User: The target is the carrier domain of orsellinic acid synthase ArmB from Armillaria ostoyae: VDVQNTVLNIVGDTCGIEISALDVNADLETYGVDSLMSIEILRKFEESFPQMQFDATIFSTCNNITELVREISSTV

The starting nanobody, numbered sequentially like the target, is: QVQLVETGGGLVQAGGSLRLSCAASGNIFLISVMGWFRQAPGKQRELVAAILRDGYAYYADSVKGRFTISRDNTKGSVYLQMNSLKPEDTAVYYCAALDRRSPPDRKNYWGRGTQVTVSS

Predicted starting complex, target first:
């Protein structure tokens, strides 16, 4: 629960989209997330989950919010 | 509008160093993330390094420990110090910047590129 809300807030804030408007199963590219924007998101993930080792490969294996939450939850 | 111009490319021996500079002009207040990409002939463009306004930096695995990115927010400039250069680093290097505005106003800005050639 804390992981999902945290991920939703980060993606929403970065993309300028209200959490209620996010489709957790839509591809992140739908919200305009590209290589530079993903770095901004990654930084916020590292701040929120300091015990985890993140790198940009998470965005190669996770295409949507549901997958990000699953990946982060499995290691937090 | 933001315009990006790269300088500092050239020919260098393997093991050598180069420092790339990118000057932004226009409304530089709009810039949030800056970074460097490179594209070798026949390859996809790849992210090399990126840096946020507060100095947080990310590096591709292939350049960690050899390249250092830095930025000057007041000048709107970003720099890439490239040490221990290898022939595999040969590519056109592009400066890029992300607009800090929310979509749909958010835009990516790209420079025209600067050639880096590392000879053995």
């Amino acid at each position: 629960v804390d992981v999902q809300n945290t991920v939703l807030n980060i993606v929403g804030d970065t993309c300028g989209i209200e959490i209620s408007a996010l489709d957790v199963n839509a591809d992140l590219e739908t919200y305009g997330v590209d290589s530079l924007m993903s770095i901004e998101i990654l930084r916020k993930f590292e701040e929120s989950f300091p015990q985890m080792q993140f790198d940009a490969t998470i965005f190669s294996t996770c295409n949507n919010i549901t997958e990000l939450v699953r990946e982060i939850s499995s290691t937090v | 509008q933001v315009q990006l111009v790269e300088t500092g490319g050239g020919l260098v021996q393997a093991g050598g160093s180069l420092r790339l500079s990118c000057a932004a002009s226009g409304n530089i207040f709009l810039i949030s993330v800056m970074g460097w990409f490179r594209q070798a002939p026949g390859k996809q463009r790849e992210l090399v390094a990126a840096i946020l306004r507060d100095g947080y930096a990310y590096y591709a695995d292939s350049v960690k420990g050899r390249f250092t990115i830095s930025r000057d927010n007041t000048k709107g400039s970003v720099y890439l110090q490239m040490n221990s250069l290898k022939p595999e680093d040969t590519a056109v290097y592009y400066c890029a910047a992300l607009d800090r505005r929310s979509p749909p106003d958010r835009k990516n800005y790209w420079g025209r590129g600067t050639q880096v050639t590392v000879s053995s």

Expert: All structures and binding changes here are a computational model's predictions, not experimental observations.

User: Would Y58A leave the nanobody binding any differently from the starting design?

Expert: No, predicted binding is essentially the same. In the binder's CDR2, Tyr58 rests against target Ile39 and Leu42. Alanine keeps only Ile39, while binder Leu47 picks up target Ser35. The ring seems dispensable, but with no gain the starting design stays.

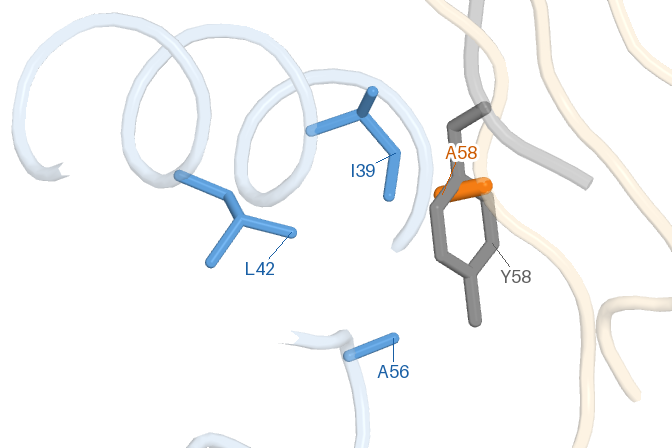
Y58A near target Ile39, Leu42 and Ala56, with the old side chain gray, the new one orange and target residues blue. The close-ups each come from a single predicted structure, whose polar contacts are dashed; only those that persist from model to model count as bonds in the text.

User: Describe how the A50Y variant binds compared with the starting design.

Expert: It is predicted to bind more weakly. Binder Ala50, in CDR2, sits against target Ile39. With tyrosine the model finds no reliable arrangement of the complex, so the new contacts are unknown. A ring may simply be too large for that space.

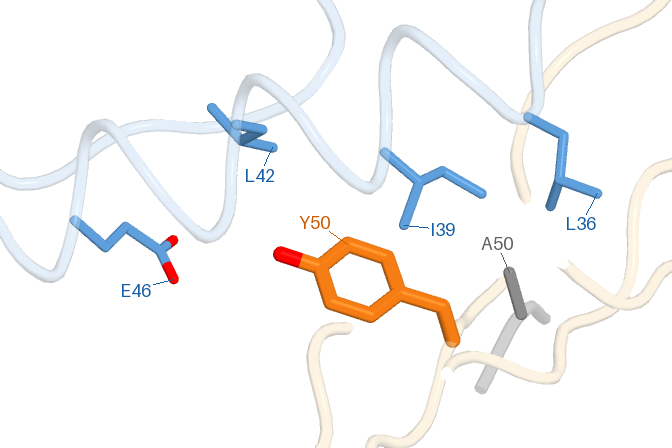
A50Y with target Leu36, Ile39, Leu42 and Glu46.

User: True or false: the I28T variant binds less tightly than the starting design.

Expert: False; predicted binding is roughly equal. Neither isoleucine nor threonine at this CDR1 position keeps in contact with the target, which probably explains the indifference. Ile28 stays.

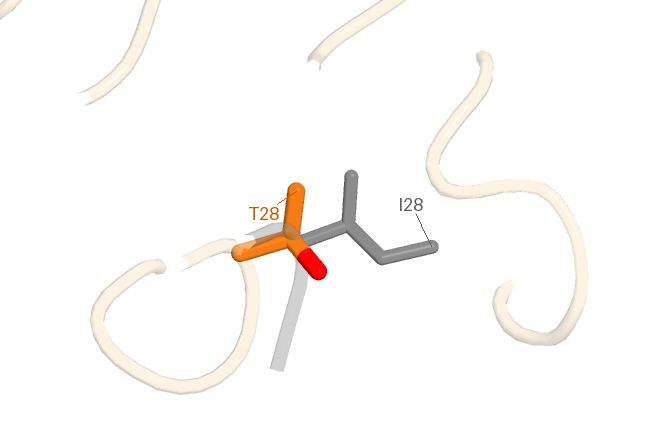
I28T, with no target residue near enough to draw.

User: Would P104S make any difference to binding?

Expert: Yes, it is predicted to bind far more strongly, and becomes the best design so far. Pro104, in CDR3, has no lasting target contact, and serine only grazes target Cys15 and Gly16. The larger changes are nearby. Binder Arg100 gains a hydrogen bond to the backbone of target Thr14 and a salt bridge with Glu40. Binder Leu98 trades target Met37 for Glu40, and binder Pro103 eases off Cys15. Removing proline's backbone constraint plausibly lets the loop settle into a better shape.

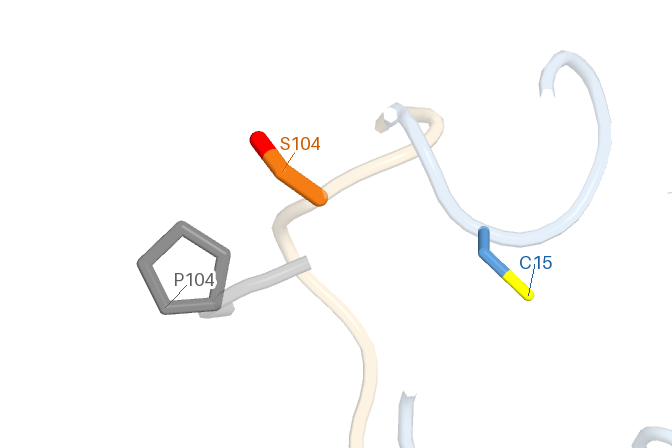
P104S beside target Cys15, with the old binder laid onto the new pose.

User: Describe how V33S+R100Y binds compared with the best design so far.

Expert: It is expected to bind more weakly. In CDR1, Ser33 keeps valine's contact with target Glu40 and adds a hydrogen bond to it. But Tyr100 loses arginine's links to target Thr14 and Glu40, and binder Arg106 loses its hydrogen bonds to the backbone of target Cys15 and Tyr31. Gains elsewhere, including a hydrogen bond from binder Tyr58 to the target's Ala56 backbone, do not compensate. Losing arginine is a likely cause, though the pair cannot establish that.

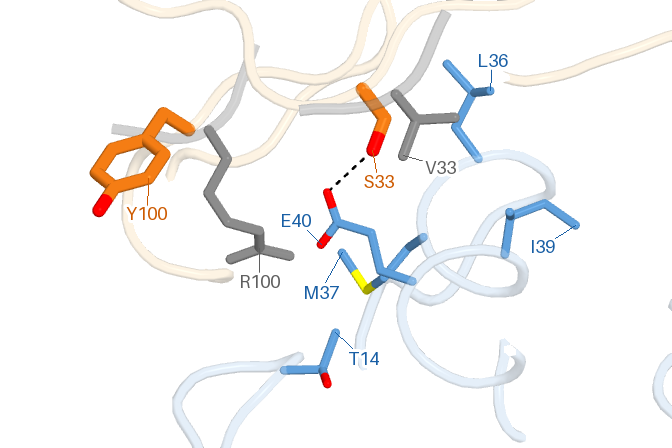
V33S+R100Y with target Thr14, Leu36, Met37, Ile39 and Glu40.

User: True or false: Y56R+Y58D binds less tightly than the best design so far.

Expert: True, it is predicted to bind far less tightly. Binder Tyr56 lies against target Arg43 and Glu46, hydrogen bonding to the latter, while Tyr58 covers Ile39 and Leu42. The variant yields no dependable pose. Charges probably suit this partly hydrophobic helix face poorly, but the blame cannot be divided between them.

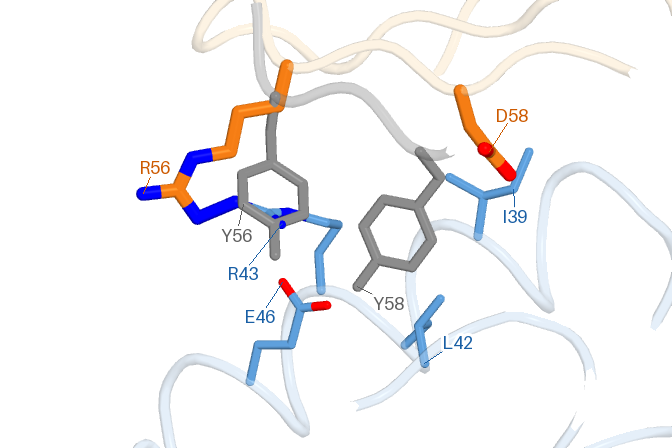
Y56R+Y58D with target Ile39, Leu42, Arg43 and Glu46.

User: Would L52Y change how the nanobody binds?

Expert: Yes, predicted binding is far weaker. Leu52, in CDR2, nestles against target Arg43, whose long hydrocarbon stem can suit an aliphatic neighbor. The tyrosine variant cannot be placed with confidence, so crowding by the larger ring is only an inference.

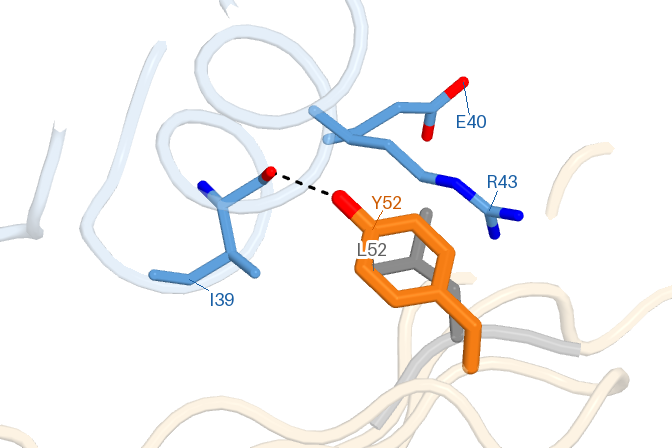
L52Y with target Ile39, Glu40 and Arg43.

User: Describe how R100K+N108Q compares with the best design so far.

Expert: It binds far more weakly in the model. Lys100 keeps the positive charge but holds neither target Thr14 nor Glu40. Also in CDR3, Asn108 hydrogen bonds to target Asp34, whereas the longer glutamine leans on Leu36 instead. Binder Leu98 loses Glu40 too. Both substitutions look conservative, yet polar contacts depend on reach and geometry, and either could account for the drop.

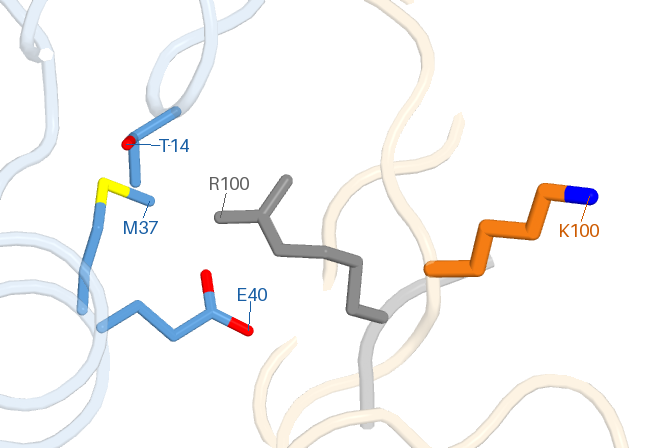
R100K with target Thr14, Met37 and Glu40.

User: True or false: R100S binds less tightly than the best design so far.

Expert: True, its predicted binding is weaker. Serine, short and uncharged, loses arginine's bonds to target Thr14 and Glu40. Binder Leu98 also leaves Glu40, and Arg106 lets go of the target's Cys15 and Tyr31 backbone, although binder Pro103 gains Gly16. This single substitution suggests that Arg100 both grips the target and organizes its own loop.

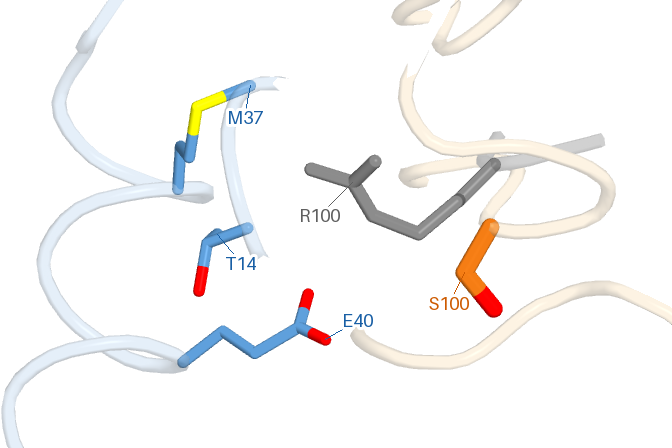
R100S with target Thr14, Met37 and Glu40.

User: Would L52D bind any differently from the best design so far?

Expert: Yes, far more weakly, according to the prediction. Aspartate keeps leucine's contact with target Arg43 and even adds a salt bridge, so the contacts alone do not explain the loss. Burying a charge near target Glu40 may cost more than the bridge returns. Together with the tyrosine result, this suggests the position needs leucine's size and nonpolar character.

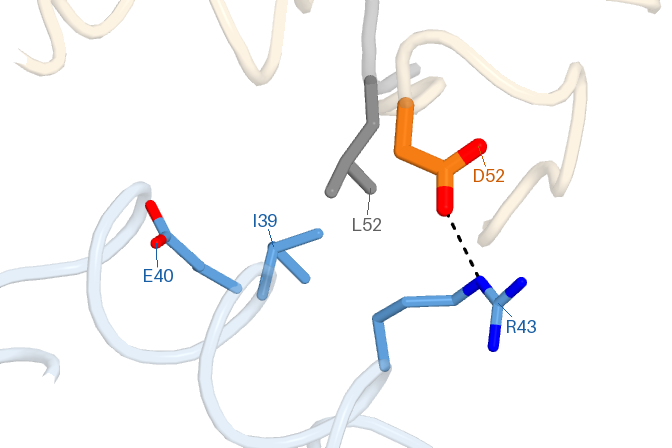
L52D with target Ile39, Glu40 and Arg43.

User: Describe the binding of S104F+N108W relative to the best design so far.

Expert: It is computed to be far weaker. Binder Ser104 skims target Cys15 and Gly16, and Asn108 hydrogen bonds to Asp34. With bulky aromatics at both positions, no trustworthy pose emerges. Either ring might disturb the fit of CDR3.

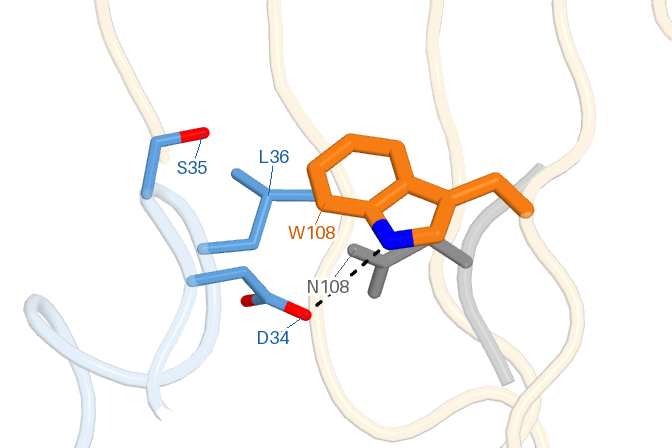
N108W with target Asp34, Ser35 and Leu36.

User: True or false: Y56F+Y58A binds less tightly than the best design so far.

Expert: False; it is predicted to bind more tightly, and becomes the best design so far. Phe56 gives up tyrosine's hydrogen bond to target Glu46, but still contacts Arg43 and Glu46 and now reaches Ile39 and Leu42. Ala58 only brushes those last two, and binder Leu47 loses Ile39. Shrinking position 58 may let the ring at 56 cover the hydrophobic patch. Y58A alone made no difference in the starting design, so neither substitution can take sole credit.

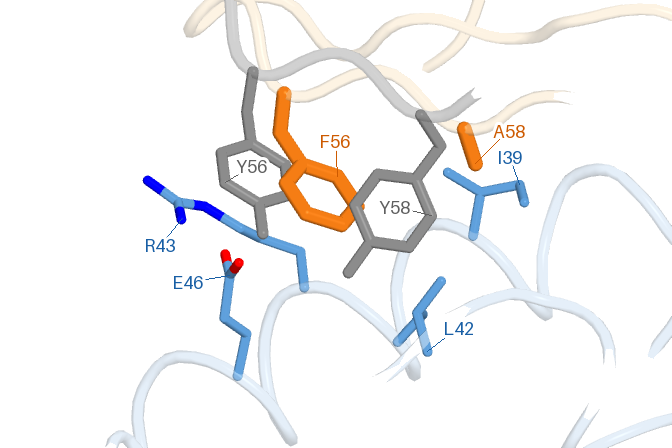
Y56F+Y58A with target Ile39, Leu42, Arg43 and Glu46.

User: Would L98I+P103T alter binding?

Expert: Yes, the model has it binding far more weakly. In CDR3, Leu98 presses against target Leu36 and Glu40, while Pro103 lightly touches the stretch from Asp13 to Gly16. The variant's placement is too uncertain to read contacts from. Both new residues branch close to the backbone and could reshape the loop, but their effects cannot be separated.

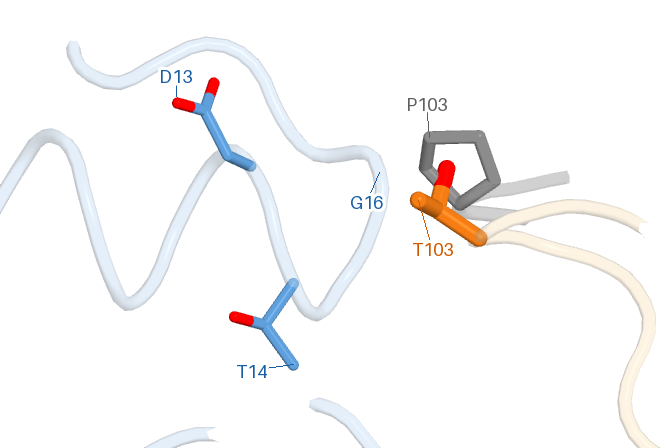
P103T with target Asp13, Thr14 and Gly16.

User: Describe how L98K binds compared with the best design so far.

Expert: Its predicted binding is far weaker. Lysine keeps target Leu36, exchanges Glu40 for Met37 and forms a salt bridge with Asp34. Despite some added packing elsewhere, binder Ser32 loses its hydrogen bond to target Glu40, and Arg100 loses its bond to the Thr14 backbone. A charge seems to sit badly on this largely nonpolar spot and to unsettle its neighbors.

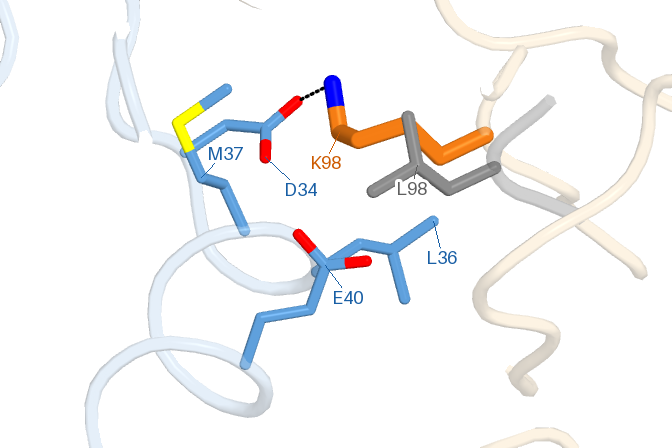
L98K with target Asp34, Leu36, Met37 and Glu40.

User: True or false: D99Y binds less tightly than the best design so far.

Expert: False; tighter binding is predicted, and it becomes the best design so far. Neither aspartate nor tyrosine at this CDR3 position has a persistent target contact, so the contacts offer no explanation. Tyrosine might steady the loop, or removing a negative charge might help near an acidic target, but both ideas are speculative.

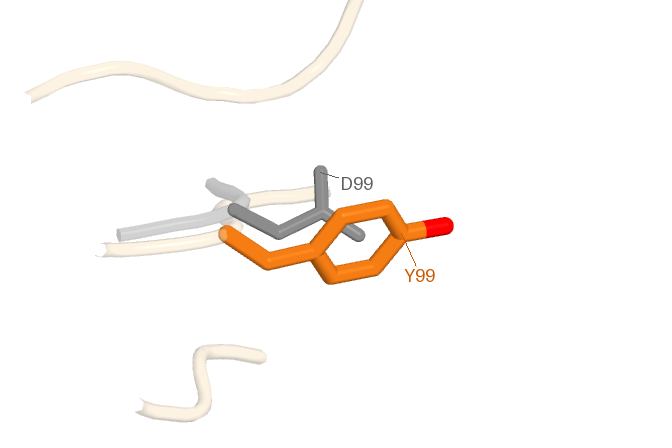
D99Y, with no target residue within drawing range.

User: Would F56Y bind any differently from the best design so far?

Expert: No, essentially no differently in the prediction, so Phe56 stays. Tyrosine covers the same target residues, Ile39, Leu42, Arg43 and Glu46, and restores the hydrogen bond to Glu46. With Ala58 alongside, the ring's packing appears to matter more than the hydroxyl.

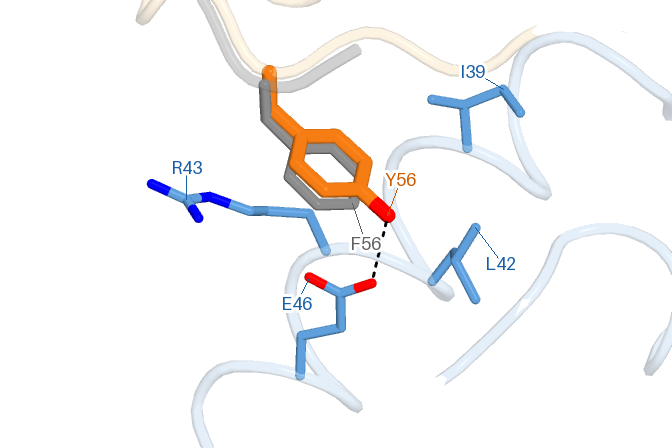
F56Y with target Ile39, Leu42, Arg43 and Glu46.

User: Describe how R100G compares with the best design so far.

Expert: It is expected to bind more weakly. Glycine loses arginine's bonds to target Thr14 and Glu40. Binder Arg106 takes them over but abandons the target's Cys15 and Tyr31 backbone. Binder Ser32 also loses its hydrogen bond to Glu40, while Ser104 settles against target Gly16. Apparently one arginine cannot do the work of both.

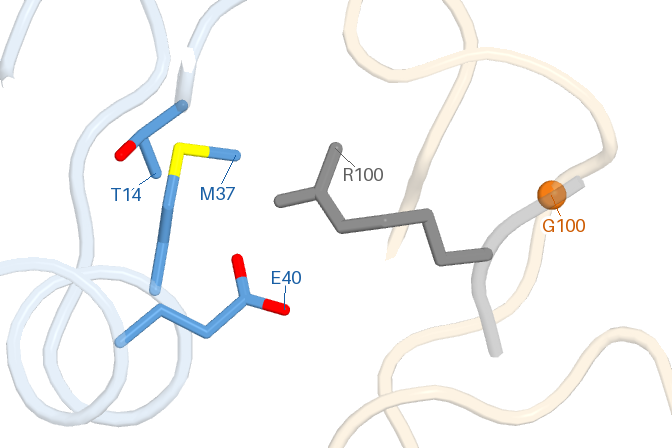
R100G with target Thr14, Met37 and Glu40.

User: Which candidate is best overall, and what does this target want from a binder?

Expert: The best carries Y56F+Y58A+D99Y+P104S and is predicted to bind far more strongly than the starting design, with moderate confidence in its modelled interface: QVQLVETGGGLVQAGGSLRLSCAASGNIFLISVMGWFRQAPGKQRELVAAILRDGFAAYADSVKGRFTISRDNTKGSVYLQMNSLKPEDTAVYYCAALYRRSPSDRKNYWGRGTQVTVSS

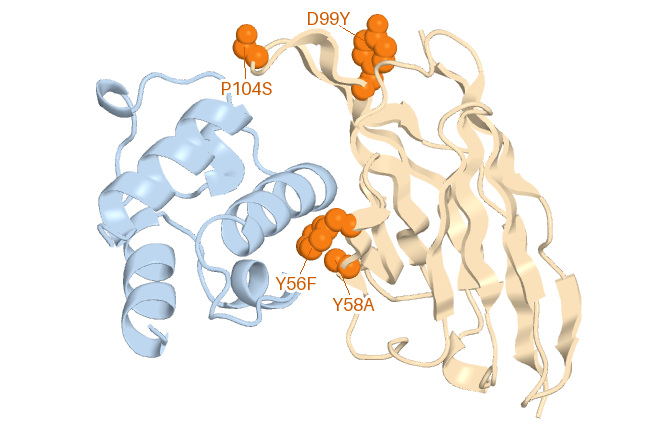
The final complex, with the target pale blue, the binder pale orange and side chains that differ from the start as orange spheres.

The predictions favor a closely fitted nonpolar cover over the target helix from Ser35 to Glu46. That means a small binder residue at 50 against Ile39, leucine at 52 against Ile39, Glu40 and Arg43, and leucine at 98 against Leu36, Met37 and Glu40. Phenylalanine or tyrosine serves at 56, with alanine beside it at 58. Binder Val33 and Phe37 also contact this helix.

Around that cover, they favor precisely placed polar groups, especially binder Arg100, which links target Glu40 and the Thr14 backbone. Every candidate replacing it fares worse. Binder Arg106 bonds to the target's Cys15 and Tyr31 backbone, Asn108 to Asp34 and Ser32 to Glu40, while binder Asp54 and Lys64 pair with target Arg43 and Asp55, though none of these is tested alone. Serine at 104 and tyrosine at 99 are favored too, probably acting indirectly.

The predictions argue against tyrosine at 50 or 52, and against trading leucine at 52 or 98 for a charge, even one that makes a salt bridge. Charges at 56 and 58 and bulky rings at 104 and 108 are also disfavored, though only tested as pairs.